Scientist: The target is the HicB-like antitoxin of toxin-antitoxin system domain-containing protein, from bacteria: MAAKKIATQRYNIIYRPEPEGGFTVLVPSLPGCITWGKTLPEAKKMAIEAIRLYIETLQEAGEAAPQDAEVLASSVDVPVVSNKNNRKPALSHA

The starting antibody Fv, with each chain numbered sequentially, is: VH: EVQLQESGPGLVKPGGSLSLSCAASGFDFGHYSMSWVRQTPERGLEWVAYISHDGRESYAPSTVKGRFTVSRDNAKNTLYLQMNSLTSEDTAVYYCAASALGFPSGLKYWGQGTLVTVSS VL: DIQMTQSPASLSASVGDRVTITCRASENVRVWLAWYQQKPGKSPKLLVYNARRLAEGVPSRFSGSGSGTDFSLTISSLQPEDFATYYCQHYNDFPYTFGSGTKLEIK

Modelled complex:
């Protein structure tokens, strides 16, 4: 087998702090690739490992792997009418 | 040793409600996504609820959407399923099941199942 | 919703036989497919995940193959403990769905 080529590919990640501590990491372009770490550096390390395994599993099966582009992220504050009495559980998507 | 244990069997009348629980031990529960899966001899296995490891996201199929609510308490290592507006079609064995974070891997751990009977 | 079609619904085989069970998804599920074994009165047991990977403790006589829409589970030399019902399941997107099962019986 020819020597394995090492190429760096970009995947965008989102950190979500957890109330109990630590950070959940989501990889939007890779559905089901979700990790966690106690600190941001650990969470990033866990994400890199999970992404590598995800991509390698696709490659082993001959499936195309998604590839992220660079993105710009921002936040906006939107004034809305508040109705605290109408709070619902998070099962709305099903 | 990994263990998932559903609450004991339930009998409820049509239109009624029932809450199931699933106690977890032997693994890091807060880092597993959880599902409820039900089974009848006629229909086989049916996924009926999913909840992310941190509880922030949940999903259910259209057959139970709006009637079943999944939740978890990671401090107690417990998964819950609230079932409302039950009909005879909801009679089944209900399993809790777990899938590890990081890498999609199917449902790695399963409970023993608990029978829910909806009947007059 | 993605429908999972298993074939055959049942089959009879002898100890030592090689058997193959198939599963077809109505849409591309890439590699996000698992196989489960279930014996009467027991909960399902994960055998294969991500189409091809054996779960921990699963004997090497089990193998999975496929990607996209067409998948198979093969048992290379059937043992007495392998008589069970087998289910496929995708987890590519919600809702997750299972196949209707394949009952493997002793001949």
């Amino acid at each position: 087998m020819a020597a394995k080529k090492i190429a760096t590919q970009r995947y965008n990640i989102i950190y979500r702090p957890e109330p109990e501590g630590g950070f959940t990491v989501l990889v939007p372009s890779l559905p089901g690739c979700i990790t966690w770490g106690k600190t941001l550096p650990e969470a990033k390390k866990m994400a890199i490992e999970a992404i590598r395994l995800y991509i390698e599993t696709l490659q082993e099966a001959g499936e195309a792997a998604p590839q992220d582009a660079e993105v710009l992220a921002s936040s906006v504050d939107v004034p809305v009418v508040s109705n605290k009495n109408n709070r619902k559980p998070a099962l709305s998507h099903a | 040793e990994v263990q998932l244990q559903e609450s004991g069997p339930g009998l409820v009348k049509p239109g009624g409600s029932l809450s199931l629980s699933c106690a977890a031990s032997g693994f890091d529960f807060g880092h597993y996504s959880m599902s409820w899966v039900r089974q009848t001899p006629e229909r086989g296995l049916e996924w009926v609820a999913y909840i992310s490891h941190d509880g922030r996201e949940s999903y259910a199929p259209s057959t139970v959407k709006g009637r079943f609510t999944v939740s978890r308490d990671n401090a107690k290592n417990t998964l819950y399923l609230q079932m409302n507006s039950l009909t005879s079609e909801d009679t089944a064995v209900y399993y809790c099941a777990a899938s590890a974070l990081g890498f999609p891997s199917g449902l790695k751990y399963w409970g023993q199942g608990t029978l829910v009977t909806v009947s007059s | 919703d993605i429908q999972m079609t298993q074939s055959p619904a049942s089959l009879s085989a002898s100890v030592g036989d090689r058997v193959t069970i198939t599963c077809r998804a109505s849409e591309n599920v890439r590699v996000w497919l698992a196989w489960y074994q279930q014996k009467p009165g027991k909960s399902p047991k994960l055998l294969v995940y991500n189409a091809r990977r054996l779960a921990e403790g699963v004997p090497s006589r089990f193998s999975g193959s496929g990607s996209g829409t067409d998948f198979s589970l093969t048992i290379s030399s059937l043992q007495p403990e392998d008589f069970a019902t087998y289910y496929c399941q995708h987890y590519n997107d919600f809702p997750y769905t299972f196949g209707s099962g394949t009952k493997l019986e002793i001949k």

Colleague: All structures and effects here come from computation, not from experiment.

Scientist: The first step is heavy-chain S33R in CDR-H1 with light-chain R30I in CDR-L1. The start has no reliable pose, so their original contacts are unknown. Is this variant worth synthesizing for tighter binding?

Colleague: Yes, predicted binding improves greatly, and it becomes the best design so far. Heavy-chain R33 hydrogen-bonds to the target's G32 backbone, and light-chain I30 rests against the target's E63. Arginine's reach may help anchor the pose, but this step cannot separate the two mutations.

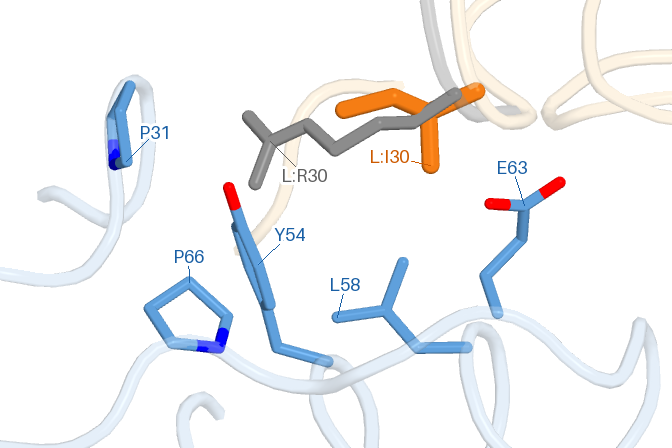
Light-chain R30I near target Y54, L58 and E63, with the old side chain gray, the new one orange and target residues blue. Here and below, any dashes link polar atoms that lie close in one sampled model; the description keeps to bonds found in a majority of the models.

Scientist: Heavy-chain R56, in CDR-H2, lies against the target's R16, a like charge. If we make R56W, do we lose affinity?

Colleague: No, predicted affinity is about the same, and we keep R56. Tryptophan also lies against the target's R16. Removing the repulsion brings no clear gain, so it may cost little.

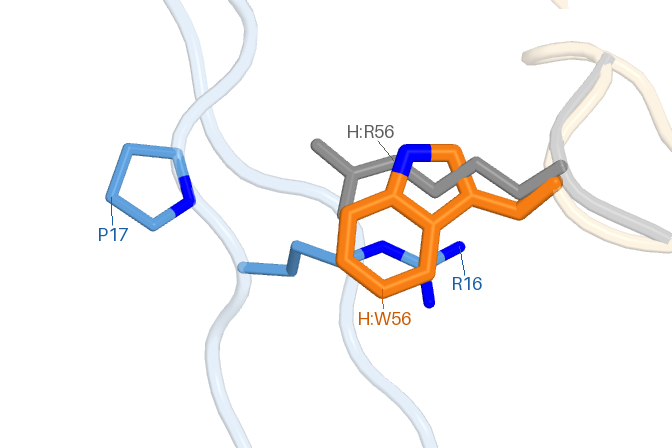
Heavy-chain R56W beside target R16 and P17.

Scientist: Heavy-chain D54 forms a salt bridge with the target's R16, while S99 in CDR-H3 has no lasting contact. What happens with heavy-chain D54S/S99T?

Colleague: Predicted binding improves, and both mutations carry forward. S54 only grazes the target's E18, and T99 makes no stable contact. Heavy-chain R56 gains a salt bridge to target E18 and a hydrogen bond to the target's P17 backbone, while heavy-chain H31 and H53 lose hydrogen bonds. Removing an acid near E18 may favor this rearrangement, though T99 could also contribute.

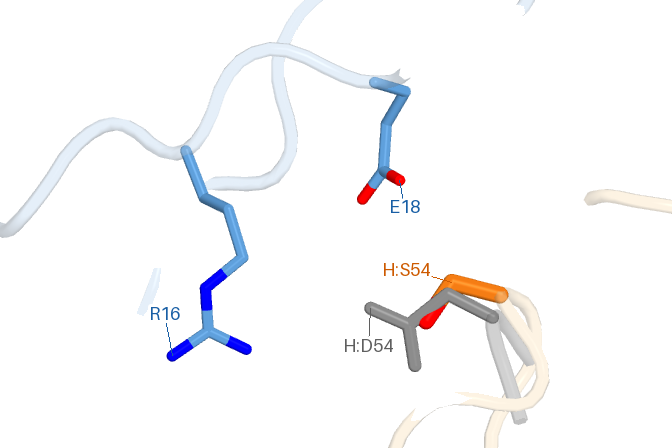
Heavy-chain D54S beside target R16 and E18.

Scientist: Heavy-chain G102, in CDR-H3, makes a backbone-to-backbone hydrogen bond with the target's I34. Is G102H worth making?

Colleague: No, it is predicted to bind worse, so glycine stays. Histidine hydrogen-bonds to the target's T35, but the backbone bond is gone. Glycine probably lets the loop approach this strand more closely than a bulky residue can.

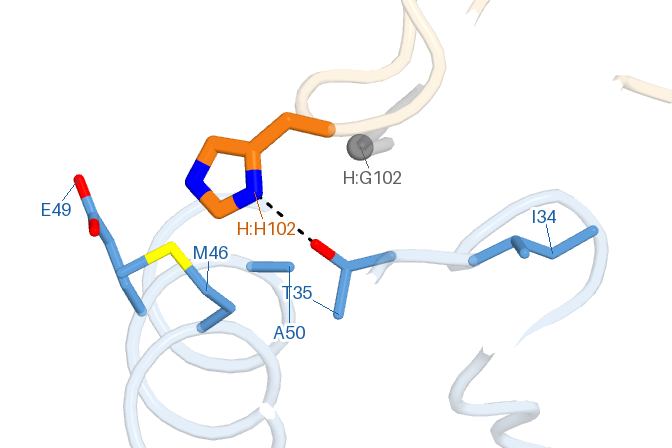
Heavy-chain G102H near target I34, T35 and A50.

Scientist: Heavy-chain F103 sits against L53 and Y54 on a target helix. Does F103P cost us affinity?

Colleague: No, we are predicted to gain it, and this becomes the best design so far. Proline keeps both contacts and adds the target's A50. Its compact ring probably fits the helix surface well and may stiffen the loop in a useful shape.

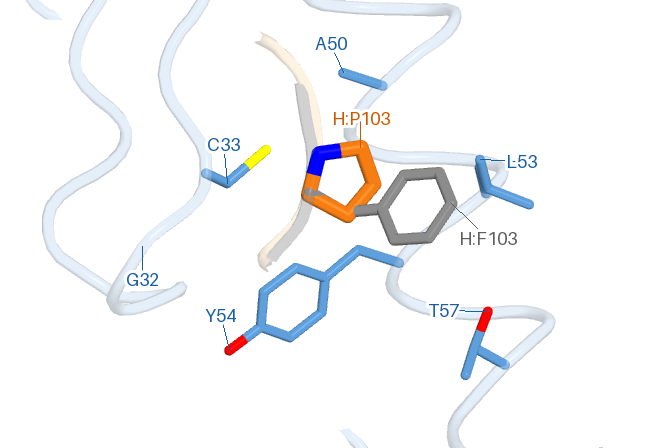
Heavy-chain F103P against target A50, L53 and Y54.

Scientist: Heavy-chain E57 has a salt bridge with the target's R16, and heavy-chain P104 touches the target's G32 and Y54. How does binding respond to E57K/P104F?

Colleague: Predicted binding deteriorates sharply, so we keep neither. K57 finds no steady partner, and F104 makes a backbone hydrogen bond with target G32 in place of proline's packing. Heavy-chain R56 also loses its bonds to target P17 and E18. Reversing the charge beside R16 and losing the proline could both hurt.

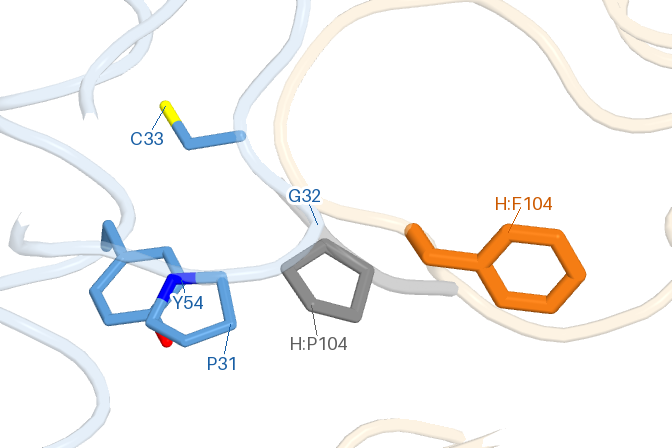
Heavy-chain P104F near target P31, G32 and Y54.

Scientist: Heavy-chain R33 bonds to the target's G32 backbone, and heavy-chain Y50 has no consistent contact. Would R33I/Y50P be worth synthesizing?

Colleague: No, predicted binding is weaker, and the pair is dropped. Isoleucine's side chain cannot donate a hydrogen bond, and it loses touch with the target. P50 meets L91 in the target's tail. The lost bond is a plausible cause, but proline may also distort the start of CDR-H2.

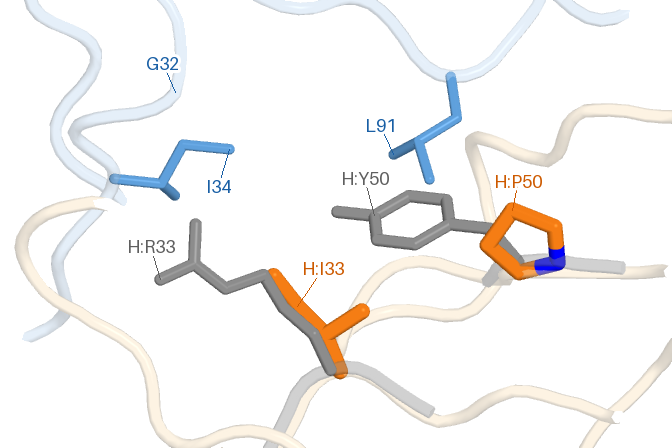
Heavy-chain R33I/Y50P with target G32, I34 and L91.

Scientist: Heavy-chain H53 touches and hydrogen-bonds to the target's T24, while heavy-chain R56 engages target R16, P17 and E18. If we make H53Y/R56Y, do we lose affinity?

Colleague: Yes, predicted affinity falls steeply, and both mutations are set aside. Y53 keeps the T24 contacts and adds a hydrogen bond to target E18, but Y56 leaves its partners for the target's S92. Heavy-chain E57 also loses its salt bridge. The damage probably reflects the broken charge network. Tryptophan was tolerated at 56, but that was before R56 had acquired its bonds.

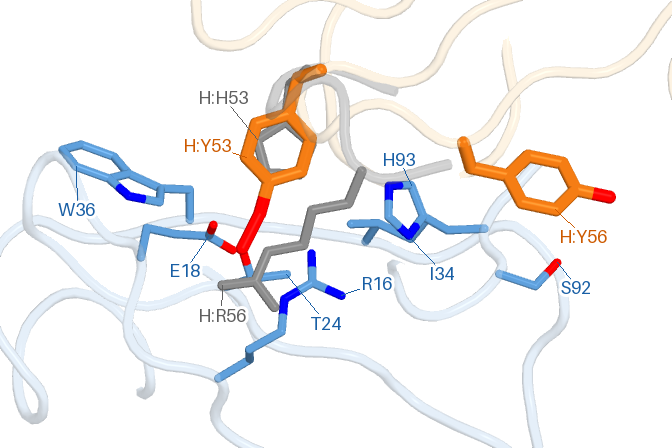
Heavy-chain H53Y/R56Y near target R16, E18, T24 and S92.

Scientist: What happens with heavy-chain P104R alone, replacing the proline that rests on the target's G32 and Y54?

Colleague: Binding is expected to deteriorate, so proline stays. Arginine keeps those contacts, touches the target's P31 and hydrogen-bonds to its backbone, but heavy-chain P103 loses target L53. Proline may hold the loop in a shape that matters more than the added bond.

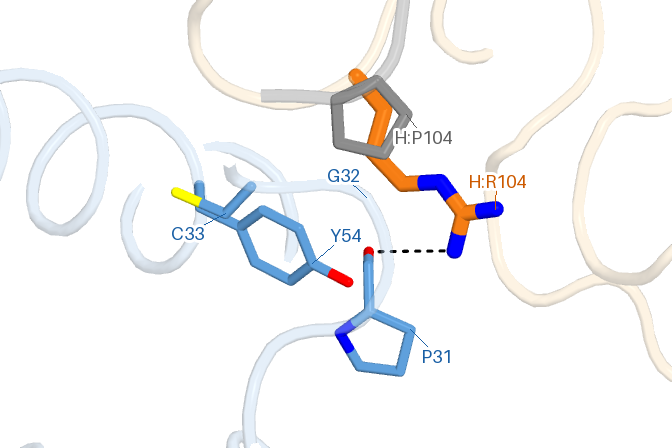
Heavy-chain P104R near target P31, G32 and Y54.

Scientist: Heavy-chain S54 only brushes the target's R16 and E18, and heavy-chain P104 still sits on target G32 and Y54. Is S54K/P104Y worth making?

Colleague: No, it is predicted to bind worse and is not kept. K54 touches target E18 and forms a salt bridge with E20. Y104 makes a backbone bond with target G32 but misses Y54. Despite some added packing elsewhere, heavy-chain R56 and light-chain R53 lose hydrogen bonds to target P17 and T57, respectively. Given P104R, I suspect the missing proline, though the lysine is not tested alone.

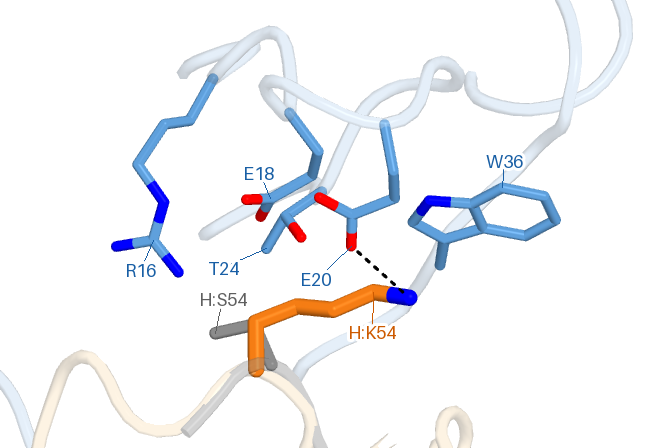
Heavy-chain S54K near target R16, E18 and E20.

Scientist: With heavy-chain Y50 making no lasting contact and S54 just skimming target R16 and E18, does Y50I/S54R sacrifice affinity?

Colleague: No, predicted affinity holds about level, and the best design so far stands. I50 remains out of steady contact. R54 touches the target's E18 and W36 and forms a salt bridge with E20, while heavy-chain H53 and L101 also reach target W36. These extra contacts bring no clear benefit, perhaps because immobilizing and desolvating a long charged side chain offsets them.

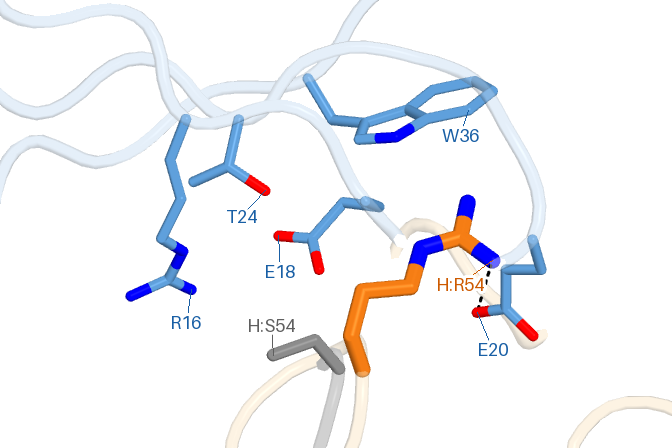
Heavy-chain S54R near target E18, E20 and W36.

Scientist: Light-chain I30 rests against the target's E63. What happens if I30R restores the original residue?

Colleague: Predicted binding stays about level, and we keep isoleucine. Arginine touches target L58 and E63, and nearby light-chain residues gain contacts, while light-chain R52 loses its hydrogen bond to the target's E60 backbone. This suggests that heavy-chain S33R drove the first step's gain, although the surrounding design has since changed.

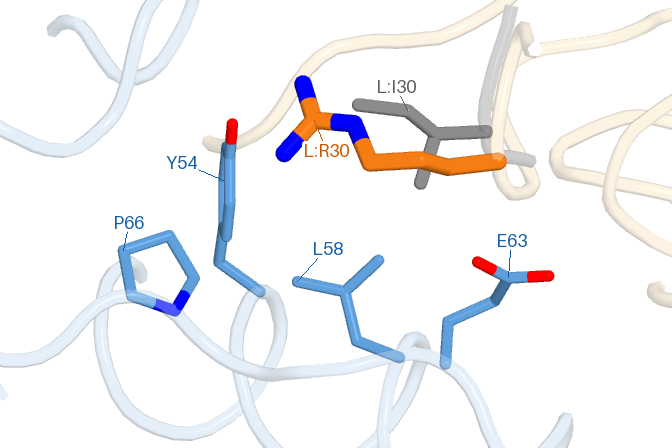
Light-chain I30R near target L58 and E63.

Scientist: Heavy-chain L101 lies across the target's I34 and T35, and light-chain N50, in CDR-L2, grazes the target's T57. Is heavy-chain L101R with light-chain N50P worth synthesizing?

Colleague: No, predicted binding is much worse, and we keep neither. P50 settles against target T57, but R101 leaves the strand and scarcely reaches target M46. Heavy-chain G102 loses its backbone bond, and heavy-chain H53 shifts from target T24 to T35 and W36. A charge probably suits leucine's largely nonpolar site poorly, though proline could also disturb CDR-L2.

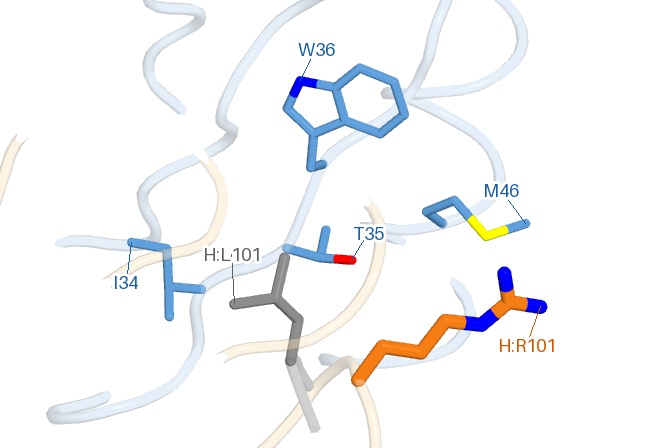
Heavy-chain L101R near target I34, T35 and M46.

Scientist: Heavy-chain G102 pairs with the backbone of the target's I34. If we make G102P, do we lose affinity?

Colleague: Yes, predicted affinity drops greatly, so glycine remains. Proline makes no stable contact, and heavy-chain P103 loses target L53. Proline lacks a backbone NH and restricts the loop's geometry. Together with G102H, this suggests that the position needs glycine's small size and flexibility to pair with the strand.

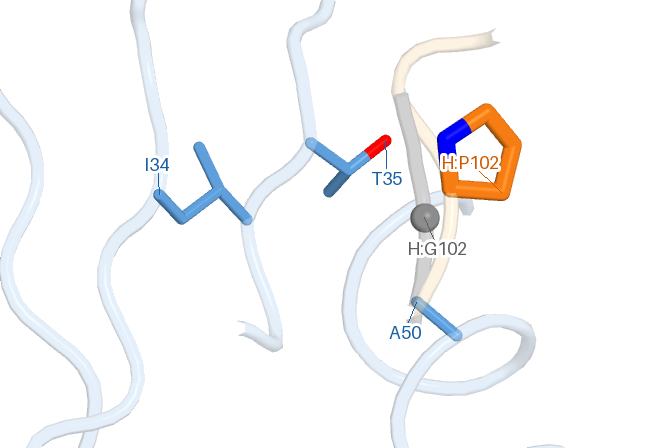
Heavy-chain G102P near target I34, T35 and A50.

Scientist: Light-chain I30 touches the target's E63. How does binding change with I30V?

Colleague: It is predicted to stay about the same, and isoleucine is retained. Valine makes the same contact with one carbon fewer. Since arginine also performs similarly, this position seems permissive.

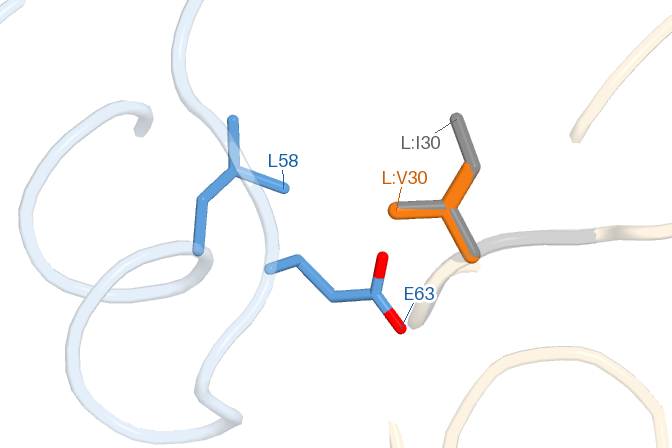
Light-chain I30V near target L58 and E63.

Scientist: Which design is best overall?

Colleague: The one with heavy-chain S33R/D54S/S99T/F103P and light-chain R30I. It has a confidently modelled interface and is predicted to bind far better than the start: VH: EVQLQESGPGLVKPGGSLSLSCAASGFDFGHYRMSWVRQTPERGLEWVAYISHSGRESYAPSTVKGRFTVSRDNAKNTLYLQMNSLTSEDTAVYYCAATALGPPSGLKYWGQGTLVTVSS VL: DIQMTQSPASLSASVGDRVTITCRASENVIVWLAWYQQKPGKSPKLLVYNARRLAEGVPSRFSGSGSGTDFSLTISSLQPEDFATYYCQHYNDFPYTFGSGTKLEIK

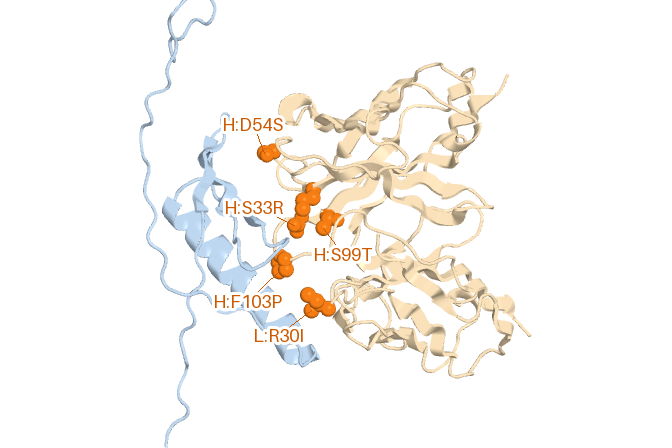
The final complex, with the target pale blue, the binder pale orange and side chains that differ from the start as orange spheres.

Scientist: So what does this target want from a binder?

Colleague: The predictions favor a compact CDR-H3 fitted to the target's strand and helix. That means nonpolar heavy-chain L101 on target I34 and T35, G102 pairing with the I34 backbone, and prolines at 103 and 104 covering target A50, L53, Y54 and G32.

Around that core, they favor a long hydrogen-bond donor at heavy-chain 33 for target G32, and the charged pair of heavy-chain R56 and E57 facing target E18 and R16. Heavy-chain H53 holds target T24, and H31 touches W36. Light-chain W32, R52, R53 and S67 contact the target from Y54 to E63, though their importance is untested. Light-chain 30 and, apparently, heavy-chain 54 allow some variety.

The predictions argue against replacing heavy-chain G102 or P104 and, less certainly because those mutations came in pairs, against charging position 101, removing R33 or breaking the R56 and E57 network. New contacts do not appear to pay when they disturb the ones holding these loops in place.